Nanobody mutants against a bacterial acyl carrier protein

The target was a bacterial acyl carrier protein, a small helical protein of the family that carries growing acyl chains between enzymes. Its site was mostly helical, with a patch of methionine, leucine and isoleucine bordered by acidic residues.

Target sequence: METITRKKIEQSCLQTIAVEMGLKSNDLNTEMNLRDDLDIVSLDAMNIIMALEDEFKIEADIETVLEMQKVSDIIDHLEIRINS

Starting nanobody (VHH): QVQLQESGGGLVQAGGSLRLSCTTSGFTDSIYLSSWFRQAPGEEREFVGAIRTKSGRTYYADSVKGRFTISRDNAKNTFYLQMNSLKTEDTAVYYCAAFERYYYTGRYQIYWGQGTQVTVSS

A model of the two together, with the target as the first chain:
Amino acid sequence: METITRKKIEQSCLQTIAVEMGLKSNDLNTEMNLRDDLDIVSLDAMNIIMALEDEFKIEADIETVLEMQKVSDIIDHLEIRINS
Amino acid sequence: QVQLQESGGGLVQAGGSLRLSCTTSGFTDSIYLSSWFRQAPGEEREFVGAIRTKSGRTYYADSVKGRFTISRDNAKNTFYLQMNSLKTEDTAVYYCAAFERYYYTGRYQIYWGQGTQVTVSS
Repeated sequence: METITRKKIEQSCLQTIAVEMGLKSNDLNTEMNLRDDLDIVSLDAMNIIMALEDEFKIEADIETVLEMQKVSDIIDHLEIRINS
Repeated sequence: QVQLQESGGGLVQAGGSLRLSCTTSGFTDSIYLSSWFRQAPGEEREFVGAIRTKSGRTYYADSVKGRFTISRDNAKNTFYLQMNSLKTEDTAVYYCAAFERYYYTGRYQIYWGQGTQVTVSS
């Protein structure tokens, strides 16, 4: 598989969150807290992870994703799953 | 289109067991994840567990890990939630869900059952 850069993963993740939560990408950054800053609850996280799994053709660890706190944690997890 | 029907809910004493069933019908070829959620009064609907259609890998919320088990019977188009060591905080409406991927249209779809009440009394 070709390696996908962290920058591309970040862009896709922020865009996916924006679409699923009805937010603007410009208002998002990777240090935001999922629940406290973005109001992402477990169902929202499932919707977000489904879209990212399809985009990158991977299987995420759902238990790990649901316990994450920041956007950057999602990006870190995706980077591992995409490039491993 | 996919249709889901839960069964097996009811009233049970704390420490008891209950088995929920979710029967799927319709075109299921694009379903890649089968899941259980629950919703207590005044709370958001929360993830309980899931099973991957292809790999059979299971996932659980920390609050139910070790007590609940998801399984699937492909011959019956049915998946189950075995709930053991039930606690009063497990009281909720339980929903099954099927996650569908439409790769030709780029659409993602979640199908929900109607819900089944589980009440755990002390």

All structures and effects on binding were a prediction model's estimates, presumably sensible but never measured. Numbering ran sequentially along each chain, with no antibody scheme. Every mutation was made in the binder, on the incumbent, meaning the best design so far.

R52->Q + Y59->I changed two CDR2 residues. R52 had formed salt bridges with target E53 and E59 and a hydrogen bond to the backbone of target A60, while Y59 had lain against target D61, I62 and E63. The mutant was predicted to bind more loosely than the starting design. It could not be placed with confidence, and the loss could not be assigned to either mutation.

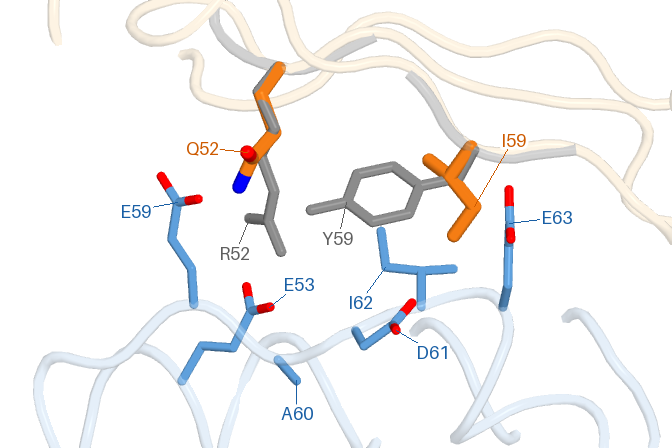
R52->Q + Y59->I laid onto the earlier pose, with old side chains gray, new ones orange, and target E53, E59, A60, D61, I62 and E63 blue. These views use one predicted model apiece and draw its polar contacts as dashes; the text follows the consensus of the predictions, so the two can differ.

R52->S + I110->L replaced the same arginine along with CDR3 residue I110, which had grazed target L43 and N47. The model said this weakened the interface. No reliable pose emerged, plausibly because a short, neutral serine could not bridge the two glutamates.

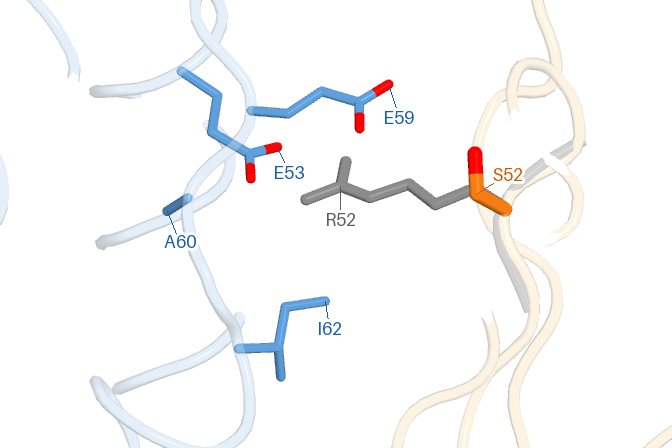
R52->S laid onto the earlier pose, near target E53, E59 and A60.

F99->L replaced a CDR3 ring that had rested on target M46 and M50. There was reason to expect weaker binding. The pose was uncertain, but methionines often pack well against aromatic faces, which leucine lacks.

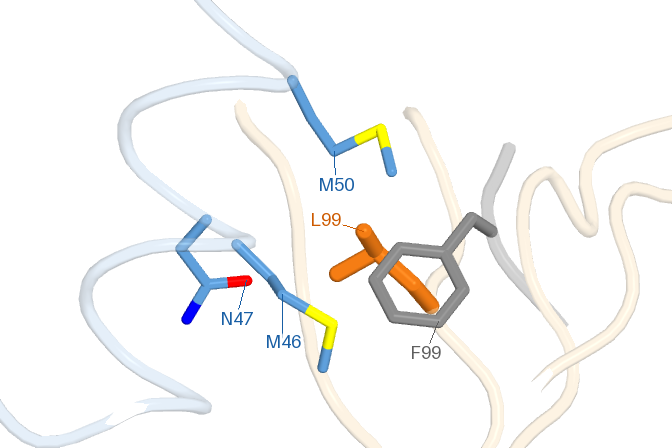
F99->L with target M46, N47 and M50.

Y32->Q removed a CDR1 ring that had leaned on target M50. The result was a tighter predicted binder and became the incumbent. Q32 only brushed that methionine, while binder R107 gained a salt bridge with target E20 and binder F37 lost contact with target M46. Shedding bulk may have let the nanobody settle more favorably.

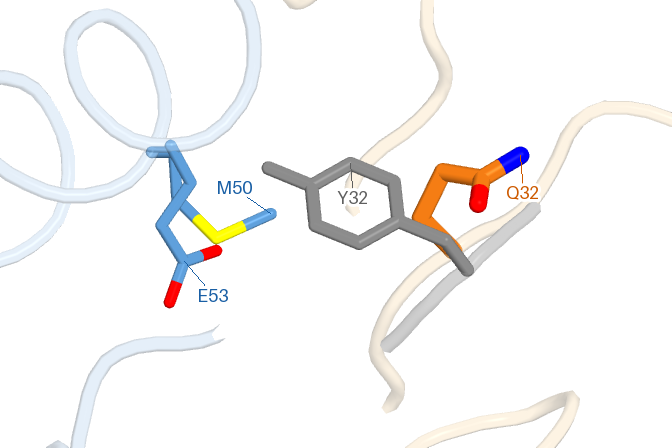
Y32->Q with target M50 and E53.

F99->P again exchanged the ring lying on target M46 and M50. According to the model, the interface weakened. Proline reached only target M50, and despite new CDR3 contacts, the binder framework lost contacts with target V41, S42 and L43. Together with the leucine result, this suggested that the ring was needed to cover both methionines.

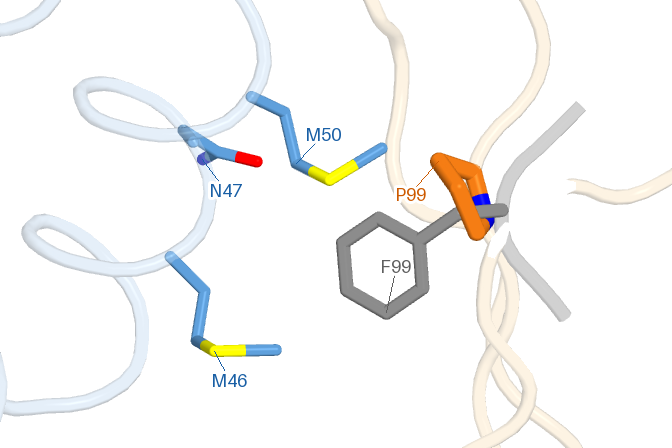
F99->P with target M46, N47 and M50.

R57->E + T58->G altered CDR2, where R57 had paired with target D61 while sitting near the like charge of target R81, and T58 had grazed target E63. Binding was expected to be weaker. E57 held no steady contact, G58 stayed marginal, and binder F47 came off target I62. The lost salt bridge or glycine's flexibility may have outweighed any relief from repulsion.

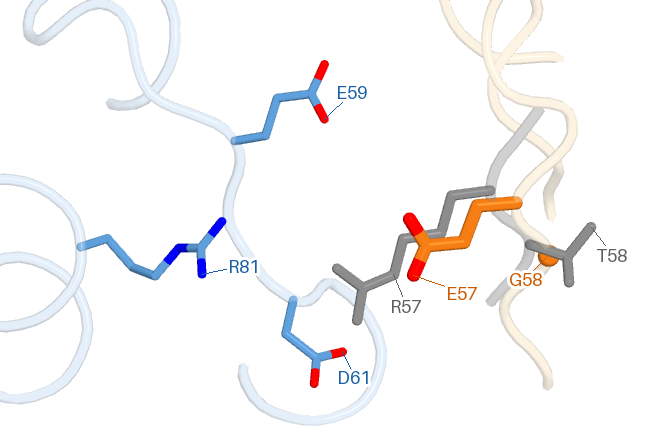
R57->E + T58->G with target E59, D61 and R81.

Q32->K + I110->P changed two residues in faint contact, the first with target M50 and the second with target L43 and N47. This mutant was computed to bind far more tightly and became the incumbent. K32 formed salt bridges with target E53 and D54, lay against target M50 and hydrogen-bonded to its backbone. P110 packed against target L43, and several other contacts shifted. A positive charge suited the acidic border and a nonpolar ring suited the leucine, but their contributions were not separated here.

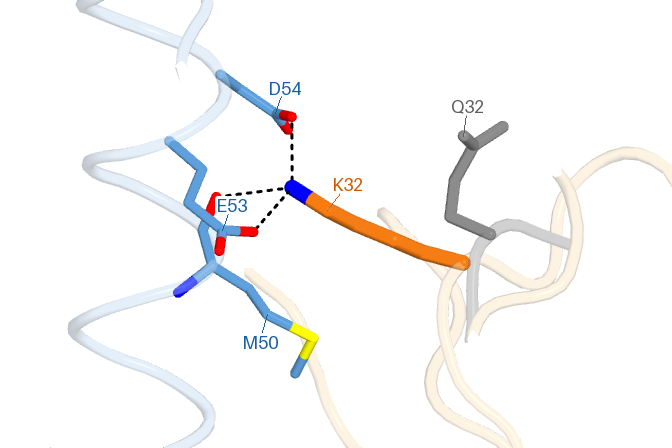
Q32->K with target M50, E53 and D54.

R52->D + P110->L reversed the charge facing target E53 and E59 and replaced the proline on target L43. The model indicated a much weaker interface. It found no dependable pose, and repulsion between aspartate and the glutamates was a likely contributor.

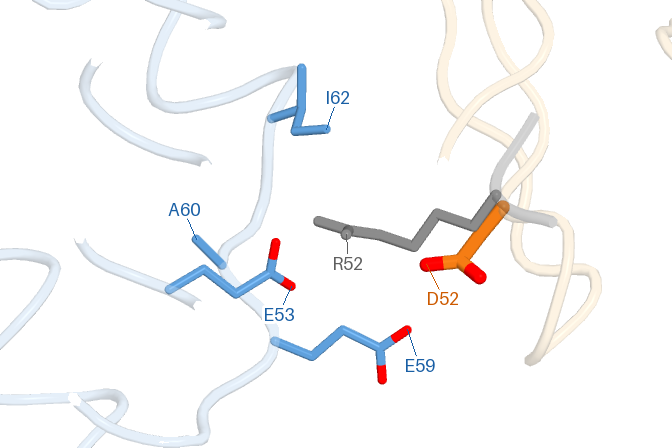
R52->D with target E53, E59 and A60.

Y108->W enlarged a CDR3 residue that had contacted target M50, A51 and D54, with a hydrogen bond to the aspartate. The expectation was weaker binding. Tryptophan kept the packing but hydrogen-bonded instead to the backbone of target M50, while binder K32 lost its own bond there. The larger ring may have crowded its neighbors.

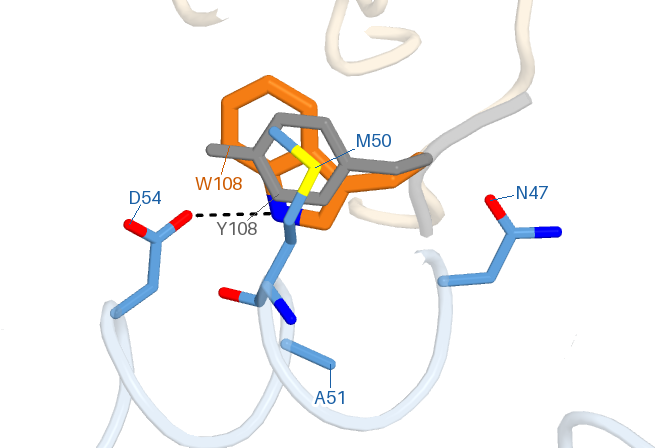
Y108->W with target N47, M50, A51 and D54.

K32->S removed the lysine that had engaged target M50, E53 and D54. The mutant was predicted to bind about as tightly as the incumbent, which was kept. Serine scarcely reached the methionine, but framework contacts with target V41, S42 and L43 returned, perhaps in compensation. The lysine's salt bridges thus seemed dispensable, hinting that P110 had mattered in the earlier gain.

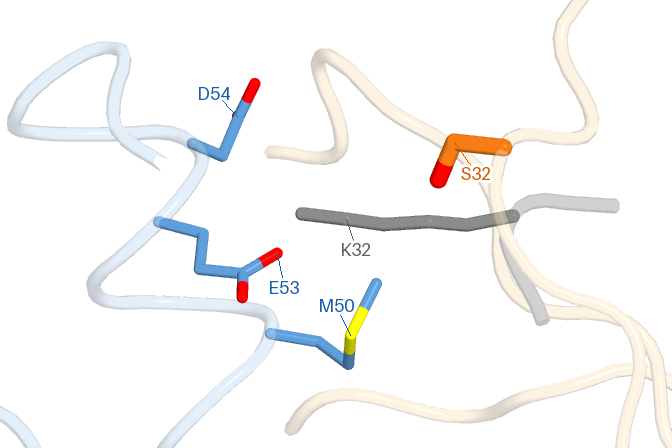
K32->S with target M50, E53 and D54.

S34->I + R107->H changed a CDR1 serine with no steady contact and a CDR3 arginine that had touched target V19 and formed a salt bridge with target E20. The model said the interface strengthened, and this became the incumbent. H107 lay against target E20 and hydrogen-bonded to its backbone, and the framework regained contacts with target V41, S42 and L43. I34 made no steady contact either, so any benefit from it was presumably indirect.

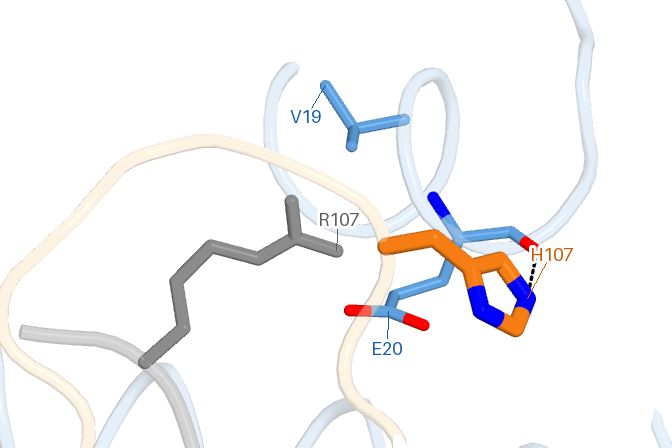
R107->H with target V19 and E20, the old binder laid onto the new pose.

R52->M + P110->S replaced the arginine bridging target E53 and E59 and a proline that by then only grazed target N47. There was reason to expect far weaker binding. The complex could not be modelled confidently. Methionine offered length without charge, which suggested that the charge mattered, although losing the proline may also have hurt.

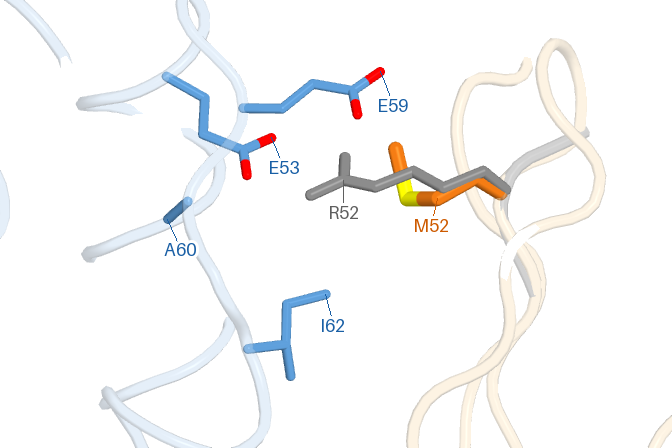
R52->M laid onto the earlier pose, near target E53, E59 and A60.

H107->R + Y108->F changed two residues hydrogen-bonded to target E20, with the tyrosine also resting on target N47 and M50. Predicted binding was about as tight as before, and the incumbent stayed. The new residues made the same contacts, probably because neither the imidazole nor the hydroxyl was essential. This raised the possibility that I34 had driven the preceding gain.

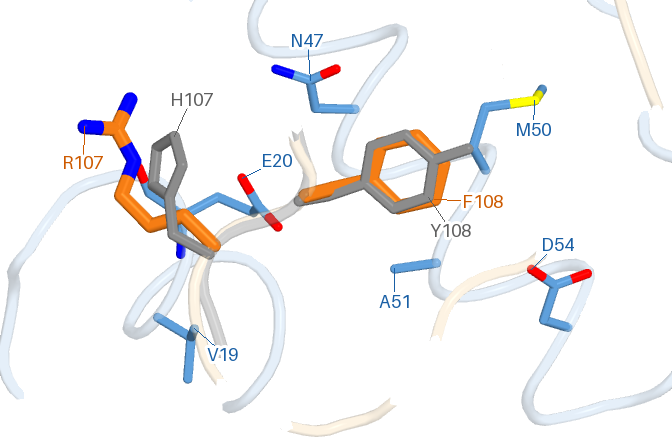
H107->R + Y108->F with target V19, E20, N47 and M50.

Y108->P removed the ring on target N47 and M50, at a position whose backbone had bonded to target E20. In the model the interface remained about as strong, and the incumbent was retained. Proline only brushed target N47, and both its own position and binder H107 lost their hydrogen bonds to target E20. New packing of binder L33 against target M46 may have offset this.

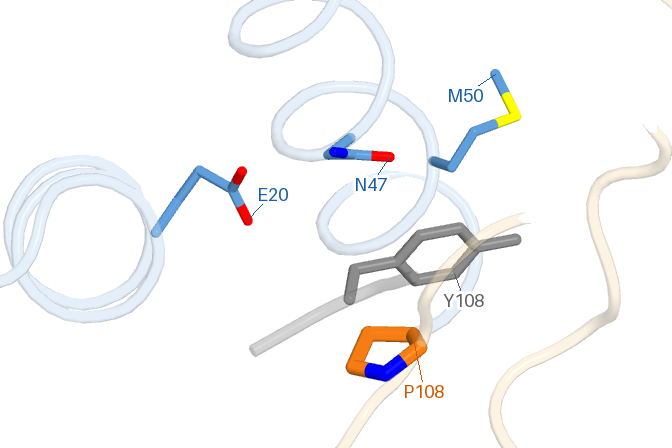
Y108->P with target E20, N47 and M50.

K32->W replaced the lysine that had bonded to the backbone of target M50 and paired with target E53 and D54. Binding was expected to be far weaker. Tryptophan lay on target M50 and E53 without those polar interactions, and binder Y102 lost its backbone hydrogen bond to target D54. Since serine had been tolerated and glutamine had beaten tyrosine, aromatic bulk seemed a likelier cause than lost charge.

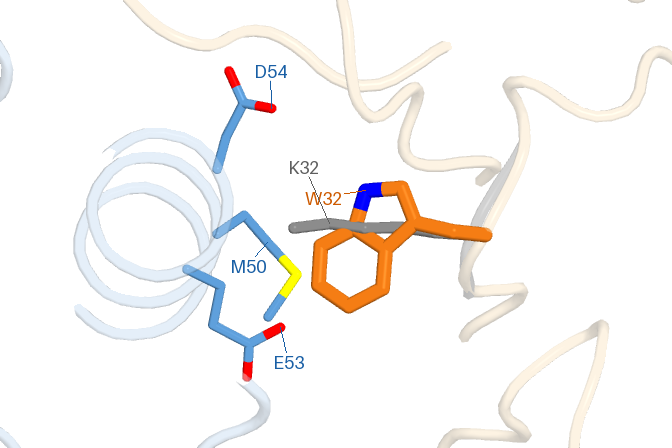
K32->W with target M50, E53 and D54.

R101->H changed a CDR3 arginine that by then scarcely met target D54. The mutant was computed to bind about as tightly as the incumbent and was not carried forward. Histidine packed against that aspartate and hydrogen-bonded to it, so the contacts did not explain the lack of gain.

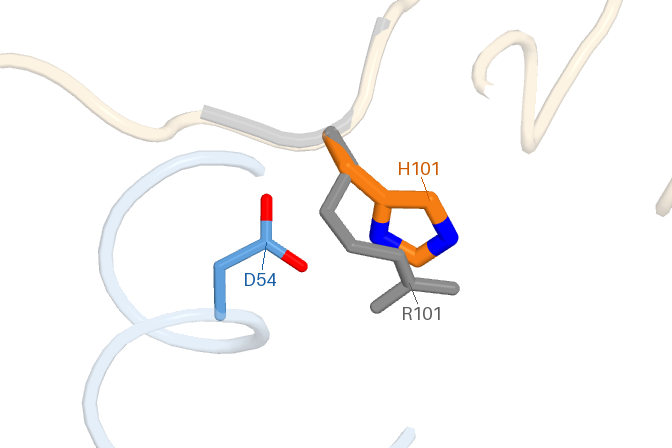
R101->H with target D54.

Y108->H exchanged the tyrosine that had contacted target E20, N47 and M50. The model left the strength of the interface about unchanged, and the incumbent stood. Histidine rested on target A51 instead, and binder H107 lost its hydrogen bond to target E20. These contacts again appeared to contribute little.

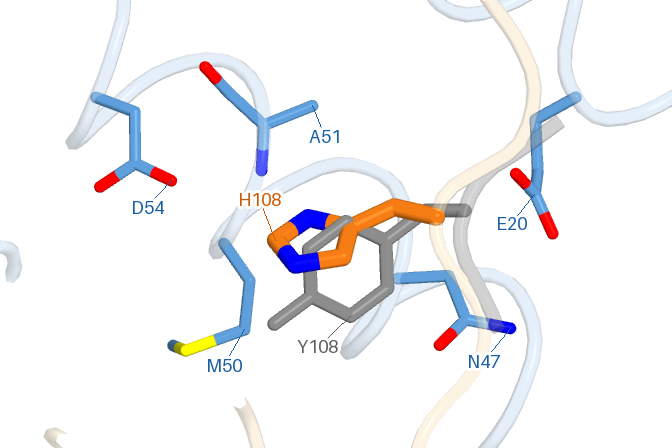
Y108->H with target E20, N47, M50 and A51.

The best design overall was Y32->K + S34->I + R107->H + I110->P relative to the start. It was predicted to bind far better than the start, with a confidently modelled interface.

Final sequence: QVQLQESGGGLVQAGGSLRLSCTTSGFTDSIKLISWFRQAPGEEREFVGAIRTKSGRTYYADSVKGRFTISRDNAKNTFYLQMNSLKTEDTAVYYCAAFERYYYTGHYQPYWGQGTQVTVSS

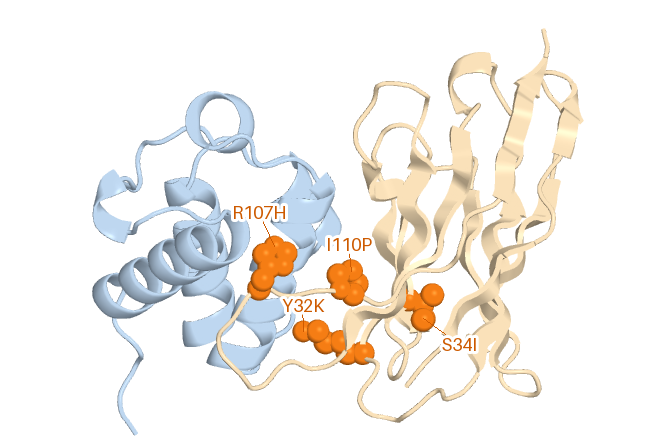
The final complex, with the target pale blue, the binder pale orange, and side chains that differ from the start as orange spheres.

The predictions favored a binder that covered the hydrophobic patch with aromatic side chains. F99 lay on target M46 and M50, and neither leucine nor proline could stand in for it. Framework F37, F47 and W112 between them covered target L43, M46, I62 and L66, although they were never varied. At the acidic border, the predictions favored keeping R52 against target E53 and E59, along with its CDR2 neighbors R57 and Y59. Every replacement of these three ranked lower, though each came with a second mutation.

Binder position 32 did best with a polar, nonaromatic side chain such as lysine or serine. Proline at 110 and isoleucine at 34 were worth keeping, although neither was tested alone. Positions 101 and 107 accepted arginine or histidine, and 108 accepted tyrosine, phenylalanine, histidine or proline. The predictions argued against bulky rings at 32, tryptophan at 108, loss of the ring at 99, and neutral or acidic side chains in place of R52.